The binder covers a mostly helical surface on the TetR C-terminal Proteobacteria type domain-containing transcriptional regulator from Hyphomicrobiales, where a patch of nonpolar side chains is bordered by polar and charged ones.

Target sequence: MLTRLGKAFVEFLCQPSGISPLRTVMSIAERMPEVGRSFYEAGPMCGITRLGAHLDAQVEARVLKIEDTEVAAAQALDSCQSTMFKPLLFNAGGAPTEERVAYVVGIAVRTFLAAYQRR

Starting design, a 76-residue minibinder: PIELTDEAVEEAAEKLEESPESARDFLREKLGVSGSDDSYALILVFLAAYIENRGTYYGDFFREMIKRFIEIFRRR

The target's patch includes Phe12, Pro21, Val25, Ile28, Val35 and Phe39, with Ser17, Arg31, Glu34 and Ser38 around it. The binder meets it mainly through helices 3 and 4. The structures and outcomes described here are all computed, and none is measured. Each round mutates the current lead, the best design so far, beginning with the starting design.

## Round 1: S36D

S36D is favored by the calculation and is carried forward. The binder's Ser36 sits in a loop and has no stable contact with the target, whereas aspartate forms a salt bridge with target Arg31. The gain probably comes from placing a negative charge within reach of that arginine.

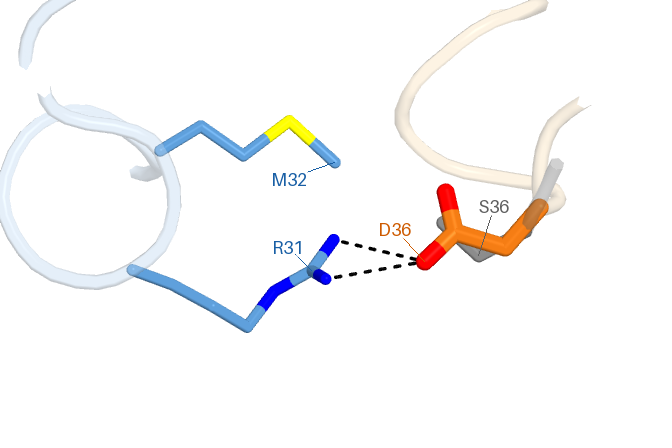
S36D beside target Arg31 and Met32, with the old side chain gray, the new one orange and target residues blue. Only one of the repeated predictions is pictured each time, with dashes for its possible hydrogen bonds; the text counts only contacts that most of the models share.

## Round 2: R68K and F69L

With R68K and F69L, both in helix 4, the design is predicted to bind much more weakly than the current lead. Lysine loses the arginine's contact with target Ala42. Leucine still meets target Val35, but binder Phe73 loses that valine and binder Asp38 loses target Ile28. Removing the aromatic ring may loosen the surrounding packing, although this round cannot separate the two mutations. Neither is kept.

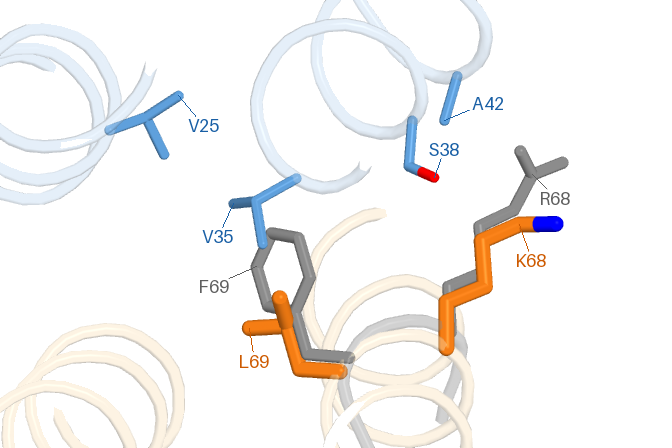
F69L and R68K with target Val25, Val35, Ser38 and Ala42.

## Round 3: F46M and E52K

F46M and E52K in helix 3 make the modelled interaction weaker and are dropped. Methionine retains the phenylalanine's contacts with target Pro21 and Phe39 but misses Val25, and binder Ile72 parts from target Val35. Lysine rests against target Ser17 just as glutamate does. Poorer filling of the nonpolar patch is a plausible cause, but the charge reversal may also contribute.

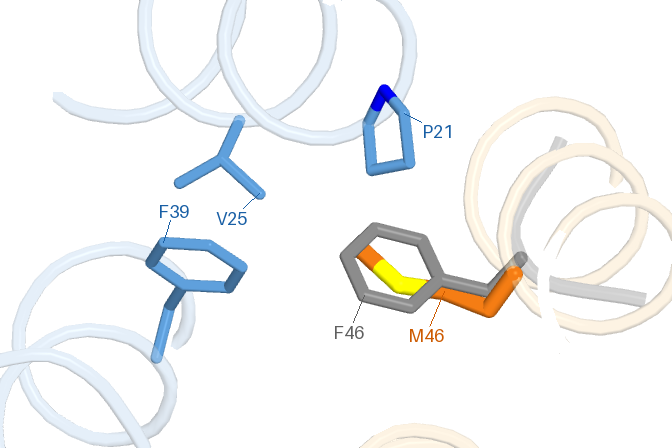
F46M with target Pro21, Val25 and Phe39.

## Round 4: E52S

E52S leaves predicted binding about the same, so the current lead stands. The shorter serine only grazes target Ser17, where glutamate makes fuller contact. That contact appears to contribute little.

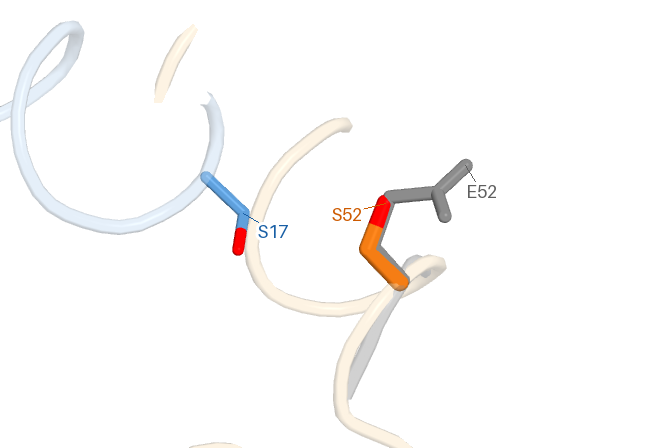
E52S next to target Ser17.

## Round 5: R68V

The calculation is indifferent to R68V, which is not adopted. The binder's arginine lies against target Ala42, while valine just brushes target Ser38. Neither a long side chain nor a positive charge seems necessary here, which shifts suspicion for round 2 toward F69L.

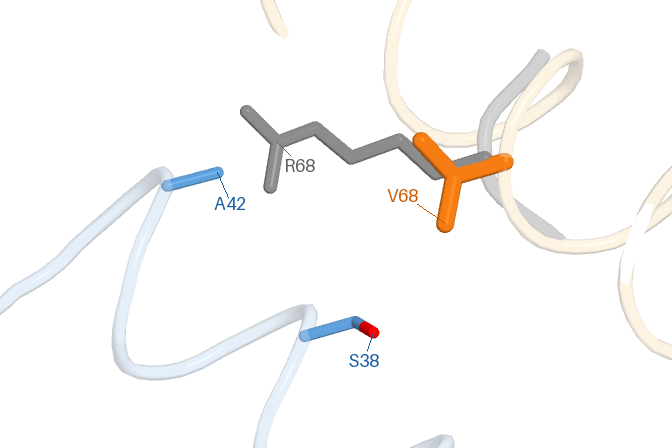
R68V with target Ser38 and Ala42.

## Round 6: L42E and Y57E

L42E with Y57E is strongly disfavored by the calculation, and both are discarded. In the current lead, Leu42 of helix 3 nestles among target Thr24, Ile28 and Val35, while Tyr57 of helix 4 skims target Arg50. The mutant cannot be placed reliably on the target, so its contacts are unknown. Burying a carboxylate among largely nonpolar groups is costly, making L42E the likelier cause, though it is not tested alone.

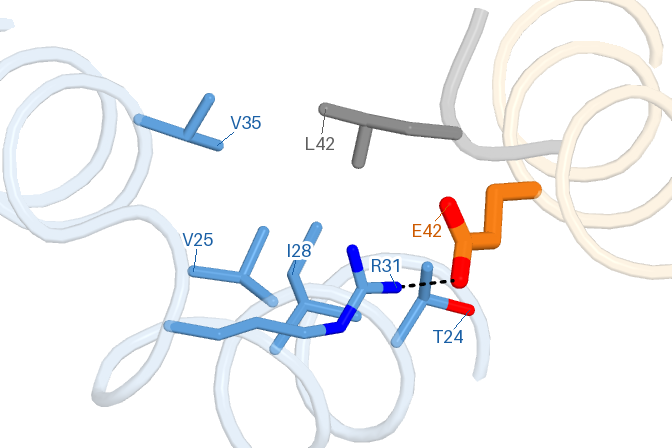
L42E with target Thr24, Val25, Ile28, Arg31 and Val35.

## Round 7: D38A and R75K

The design carrying D38A and R75K is expected to be a weaker binder and is set aside. Asp38, in binder helix 3, lies against target Ile28 and Arg31 and forms a salt bridge with the arginine. Alanine hardly reaches either. Position 75 in helix 4 makes no lasting target contact with either side chain, so the lost charge pair is the more probable explanation.

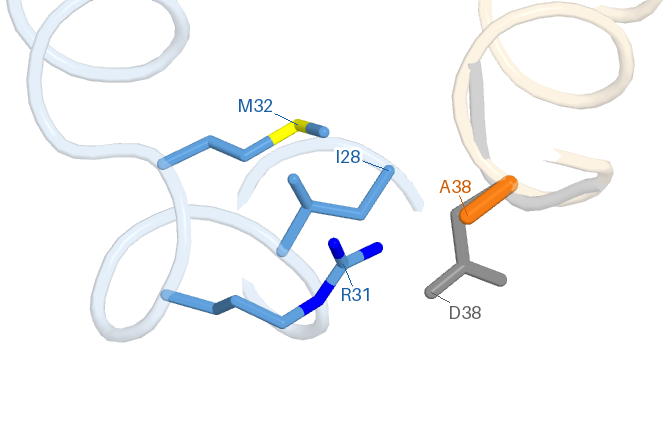
D38A with target Ile28, Arg31 and Met32.

## Round 8: F46W and R68Q

F46W and R68Q together leave the modelled interaction essentially unchanged, and neither is retained. Tryptophan preserves the contacts with target Pro21, Val25 and Phe39 and adds hydrogen bonds to Thr24 and the Pro21 backbone. Glutamine trades contact with target Ala42 for a hydrogen bond to Ser38.

Nearby, binder Val45 gains target Thr24, while binder Asp38 and Leu42 lose target Ile28 and Val35, respectively. The larger ring seems to fit, but these losses may offset its new bonds.

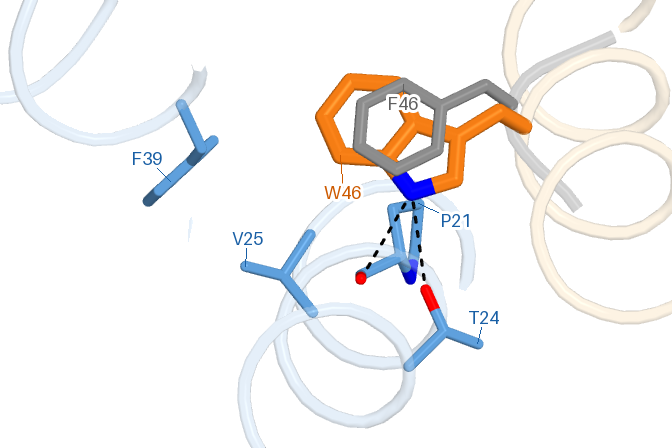
F46W with target Pro21, Thr24, Val25 and Phe39.

## Round 9: F46T

With F46T alone, the design is predicted to bind far more weakly, and Phe46 stays. Threonine keeps only a glancing contact with target Pro21 and none with Val25 or Phe39. Binder Leu42, Ala49 and Phe62 also lose target Ile28, Ser17 and Phe12, respectively. New contacts from binder Tyr58 and Phe61 around target Phe12 do not compensate. A small polar side chain apparently cannot fill the space that the ring occupies.

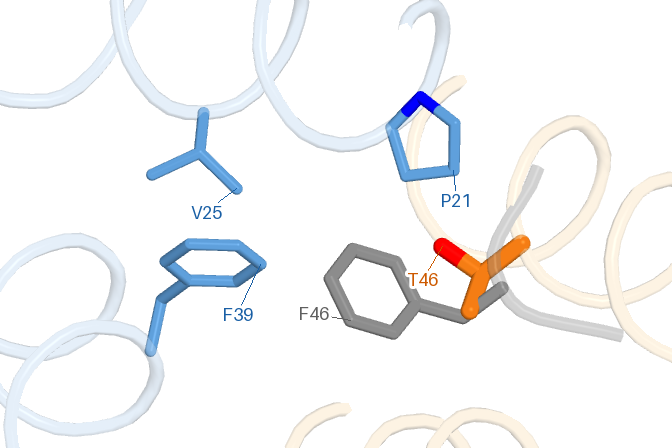
F46T with target Pro21, Val25 and Phe39.

## Round 10: D36F and F69L

Combining D36F with F69L makes the modelled interaction much weaker, so the current lead is unchanged. Phenylalanine at 36 finds no stable partner, and target Arg31 loses its salt bridges to both binder positions 36 and 38. A new bridge from binder Arg68 to target Glu41 does not make up the difference. As in round 2, binder Leu69 still touches target Val35 while binder Asp38 loses target Ile28. Both designs containing F69L fare very poorly, but here the lost bridges could also be responsible.

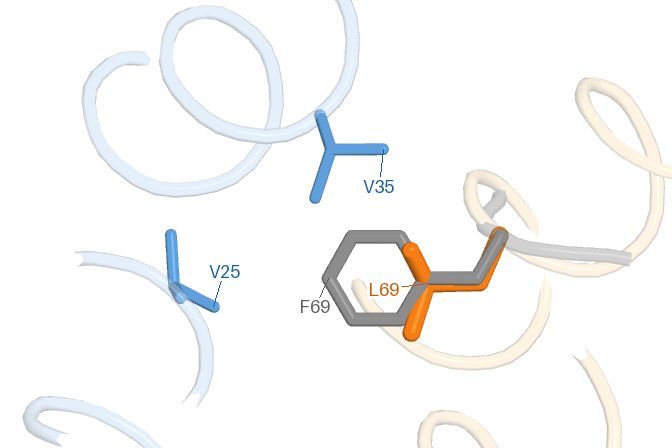
F69L with target Val25 and Val35.

## Round 11: M65N and R68N

The helix 4 pair M65N and R68N is disfavored by the calculation and goes no further. Binder Met65 lies across target Ser38 and Phe39, whereas asparagine only brushes these and Ala42. Position 68 exchanges target Ala42 for a faint contact with Ser38. Since valine is tolerated at 68, losing methionine's nonpolar reach toward Phe39 is the likelier cost.

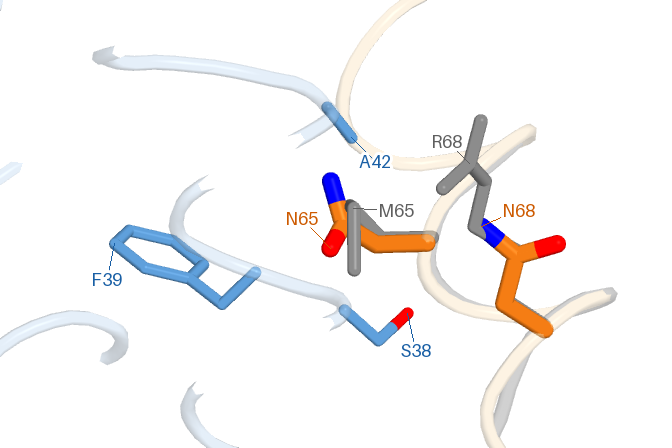
M65N and R68N with target Ser38, Phe39 and Ala42.

## Round 12: E52R and R68F

E52R with R68F is expected to give a weaker binder, and both are dropped. Arginine at 52 maintains contact with target Ser17, and phenylalanine at 68 leans on target Ser38 instead of Ala42. These contacts do not explain the result. A positive charge at 52 also appears in the disfavored design of round 3, but each time alongside another mutation.

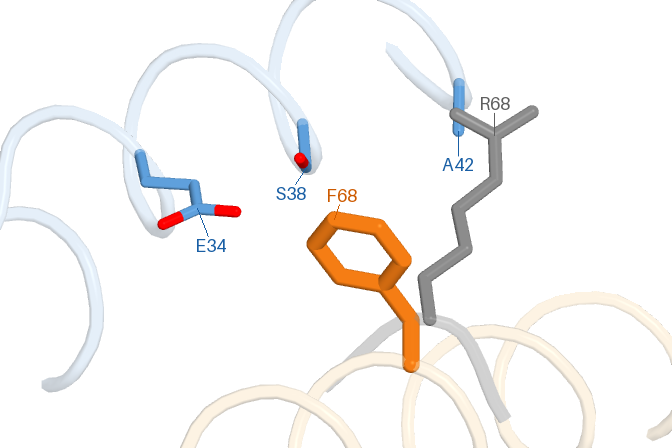
R68F with target Glu34, Ser38 and Ala42.

## Round 13: D60E

D60E makes no appreciable difference to predicted binding and is not kept. Neither acid at this helix 4 position engages the target steadily, so adding one methylene group while keeping the charge presumably alters little.

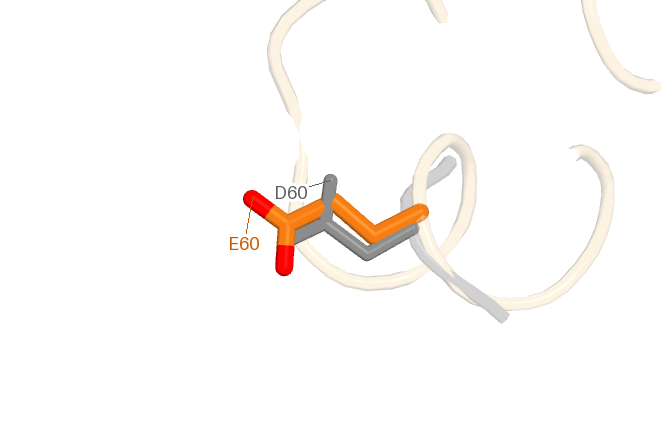
D60E, with no target residue close enough to be drawn.

## Round 14: D38E

With D38E, the design is predicted to bind about as tightly as the current lead, which keeps its place. Glutamate gives up the aspartate's close packing against target Ile28 and Arg31 but preserves the salt bridge. Taken with the alanine of round 7, this suggests that charge matters more than exact shape at position 38.

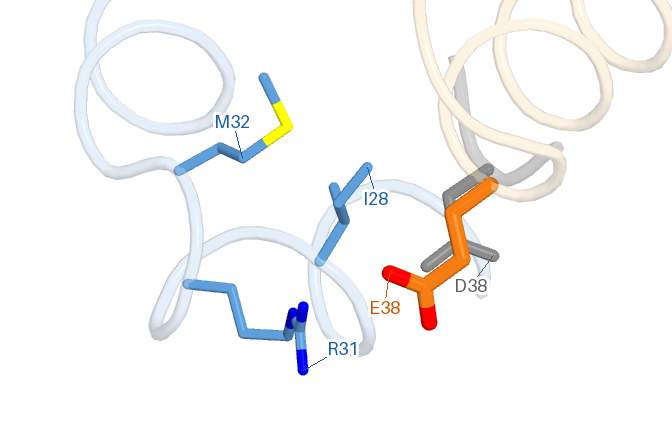
D38E with target Ile28, Arg31 and Met32.

## Round 15: Y57F and R68K

Y57F and R68K are together neither favored nor disfavored by the calculation, and are not carried forward. Phenylalanine loses the tyrosine's marginal contact with target Arg50, and lysine only grazes target Ala42. Both contacts look dispensable. The tolerance of R68K here further implicates F69L in round 2.

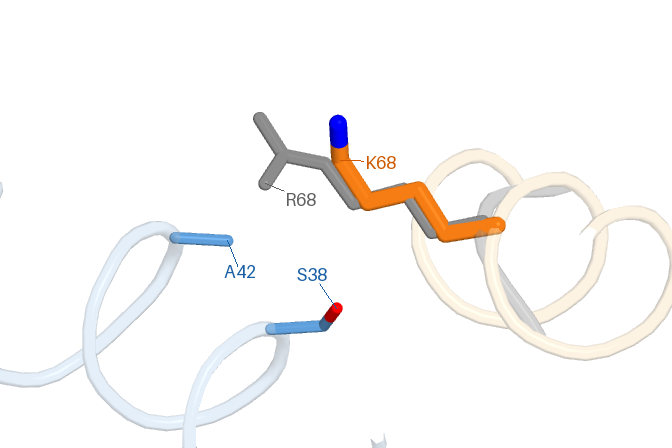
R68K with target Ser38 and Ala42.

## Round 16: F61W

The modelled interaction holds steady with F61W, so Phe61 remains in helix 4. Both rings cover target Phe39, Ala42 and Gly43. Tryptophan adds a hydrogen bond to the Ala42 backbone, and binder Met65 gains contact with the same alanine. There seems to be room for a larger ring, but the new bond may merely replace one to water.

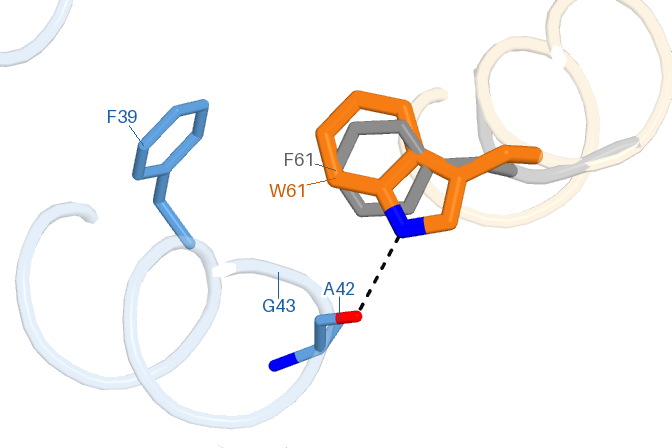
F61W with target Phe39, Ala42 and Gly43.

## Round 17: F61V and R68M

F61V and R68M yield a design predicted to bind more weakly, and it is set aside. Valine loses target Phe39 and Gly43 and scarcely reaches Ala42. Methionine at 68 touches target Ser38 and Ala42, and binder Met65 also gains Ala42. The missing ring probably outweighs these additions, since a broad aromatic face suits the shallow surface that alanine and glycine leave on a helix.

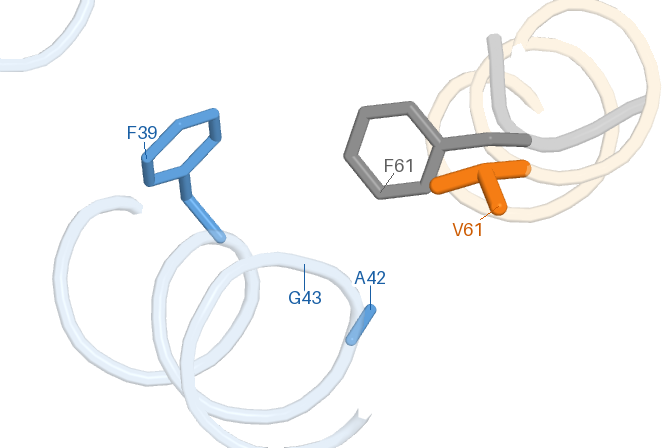
F61V with target Phe39, Ala42 and Gly43.

## Round 18: Y58R

Y58R, in helix 4, is expected to give a binder of similar strength, and the current lead stands. Like tyrosine, arginine lies along target Phe12, and it adds contact with Gln15 and a hydrogen bond to the Glu11 backbone. Target Phe12 gains binder Phe61 but loses Phe62, while binder Ala49 leaves target Ser17. The gains and losses appear to cancel.

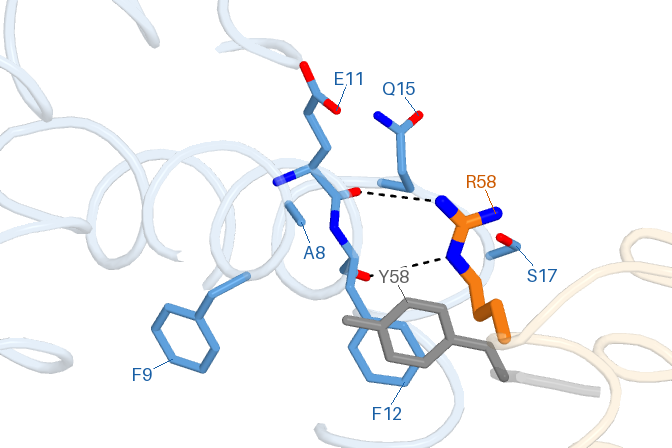
Y58R with nearby target residues, including Glu11, Phe12, Gln15 and Ser17.

## Round 19: L27V and A41R

With L27V and A41R, the design is predicted to bind more tightly, and both mutations are kept. Position 27, in binder helix 2, has no stable target contact before or after. In helix 3, Ala41 has none either, but the long arginine reaches target Ser27 and forms a hydrogen bond. Binder Arg76 now touches target Met32, though it also comes near the like charge of target Arg31. The hydrogen bond is a plausible source of the gain, but an indirect effect of L27V cannot be excluded.

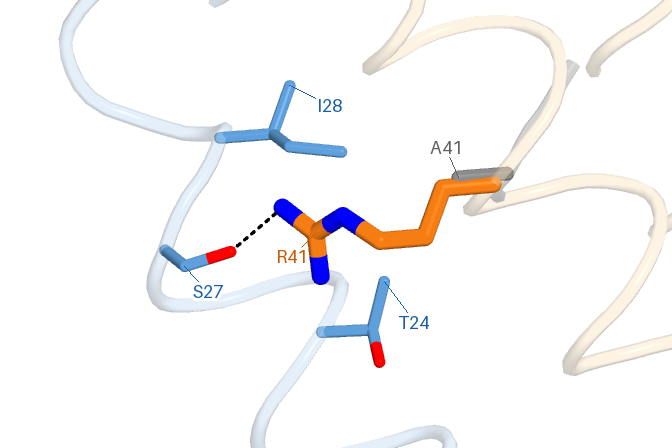
A41R with target Thr24, Ser27 and Ile28.

## What the predictions favor

The best design overall carries L27V, S36D and A41R. It is strongly favored over the starting design by the calculation, and its interface is predicted with confidence.

Final sequence: PIELTDEAVEEAAEKLEESPESARDFVREKLGVSGDDDSYRLILVFLAAYIENRGTYYGDFFREMIKRFIEIFRRR

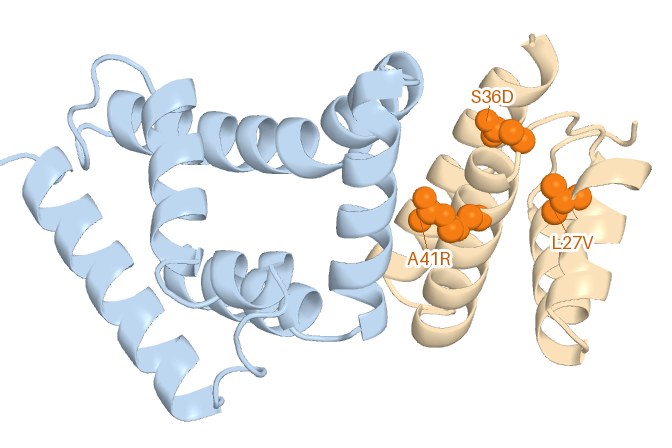
The whole final complex, with the target pale blue, the binder pale orange and the side chains changed by L27V, S36D and A41R as orange spheres.

The predictions favor large nonpolar side chains at the center of the interface. The clearest case is binder position 46, facing target Pro21, Val25 and Phe39, where phenylalanine or tryptophan serves and threonine is very costly. Evidence from paired mutations also supports an aromatic ring at 61 over target Phe39, Ala42 and Gly43, leucine at 42 between target Ile28 and Val35, methionine at 65 against target Phe39, and phenylalanine at 69 beside target Val35.

At the rim, the predictions favor acids at binder positions 36 and 38 to pair with target Arg31, with either aspartate or glutamate at 38. Arginine at 41, reaching target Ser27, is favored in combination with L27V. Binder positions 52, 57, 58, 60 and 68 each accept at least one substitution without benefit, and extra hydrogen bonds do not reliably improve predicted binding.

The changes to avoid are shrinking the central nonpolar side chains, making them polar or charged, and removing the acids beside target Arg31. On weaker evidence, the predictions also argue against a positive charge at binder position 52.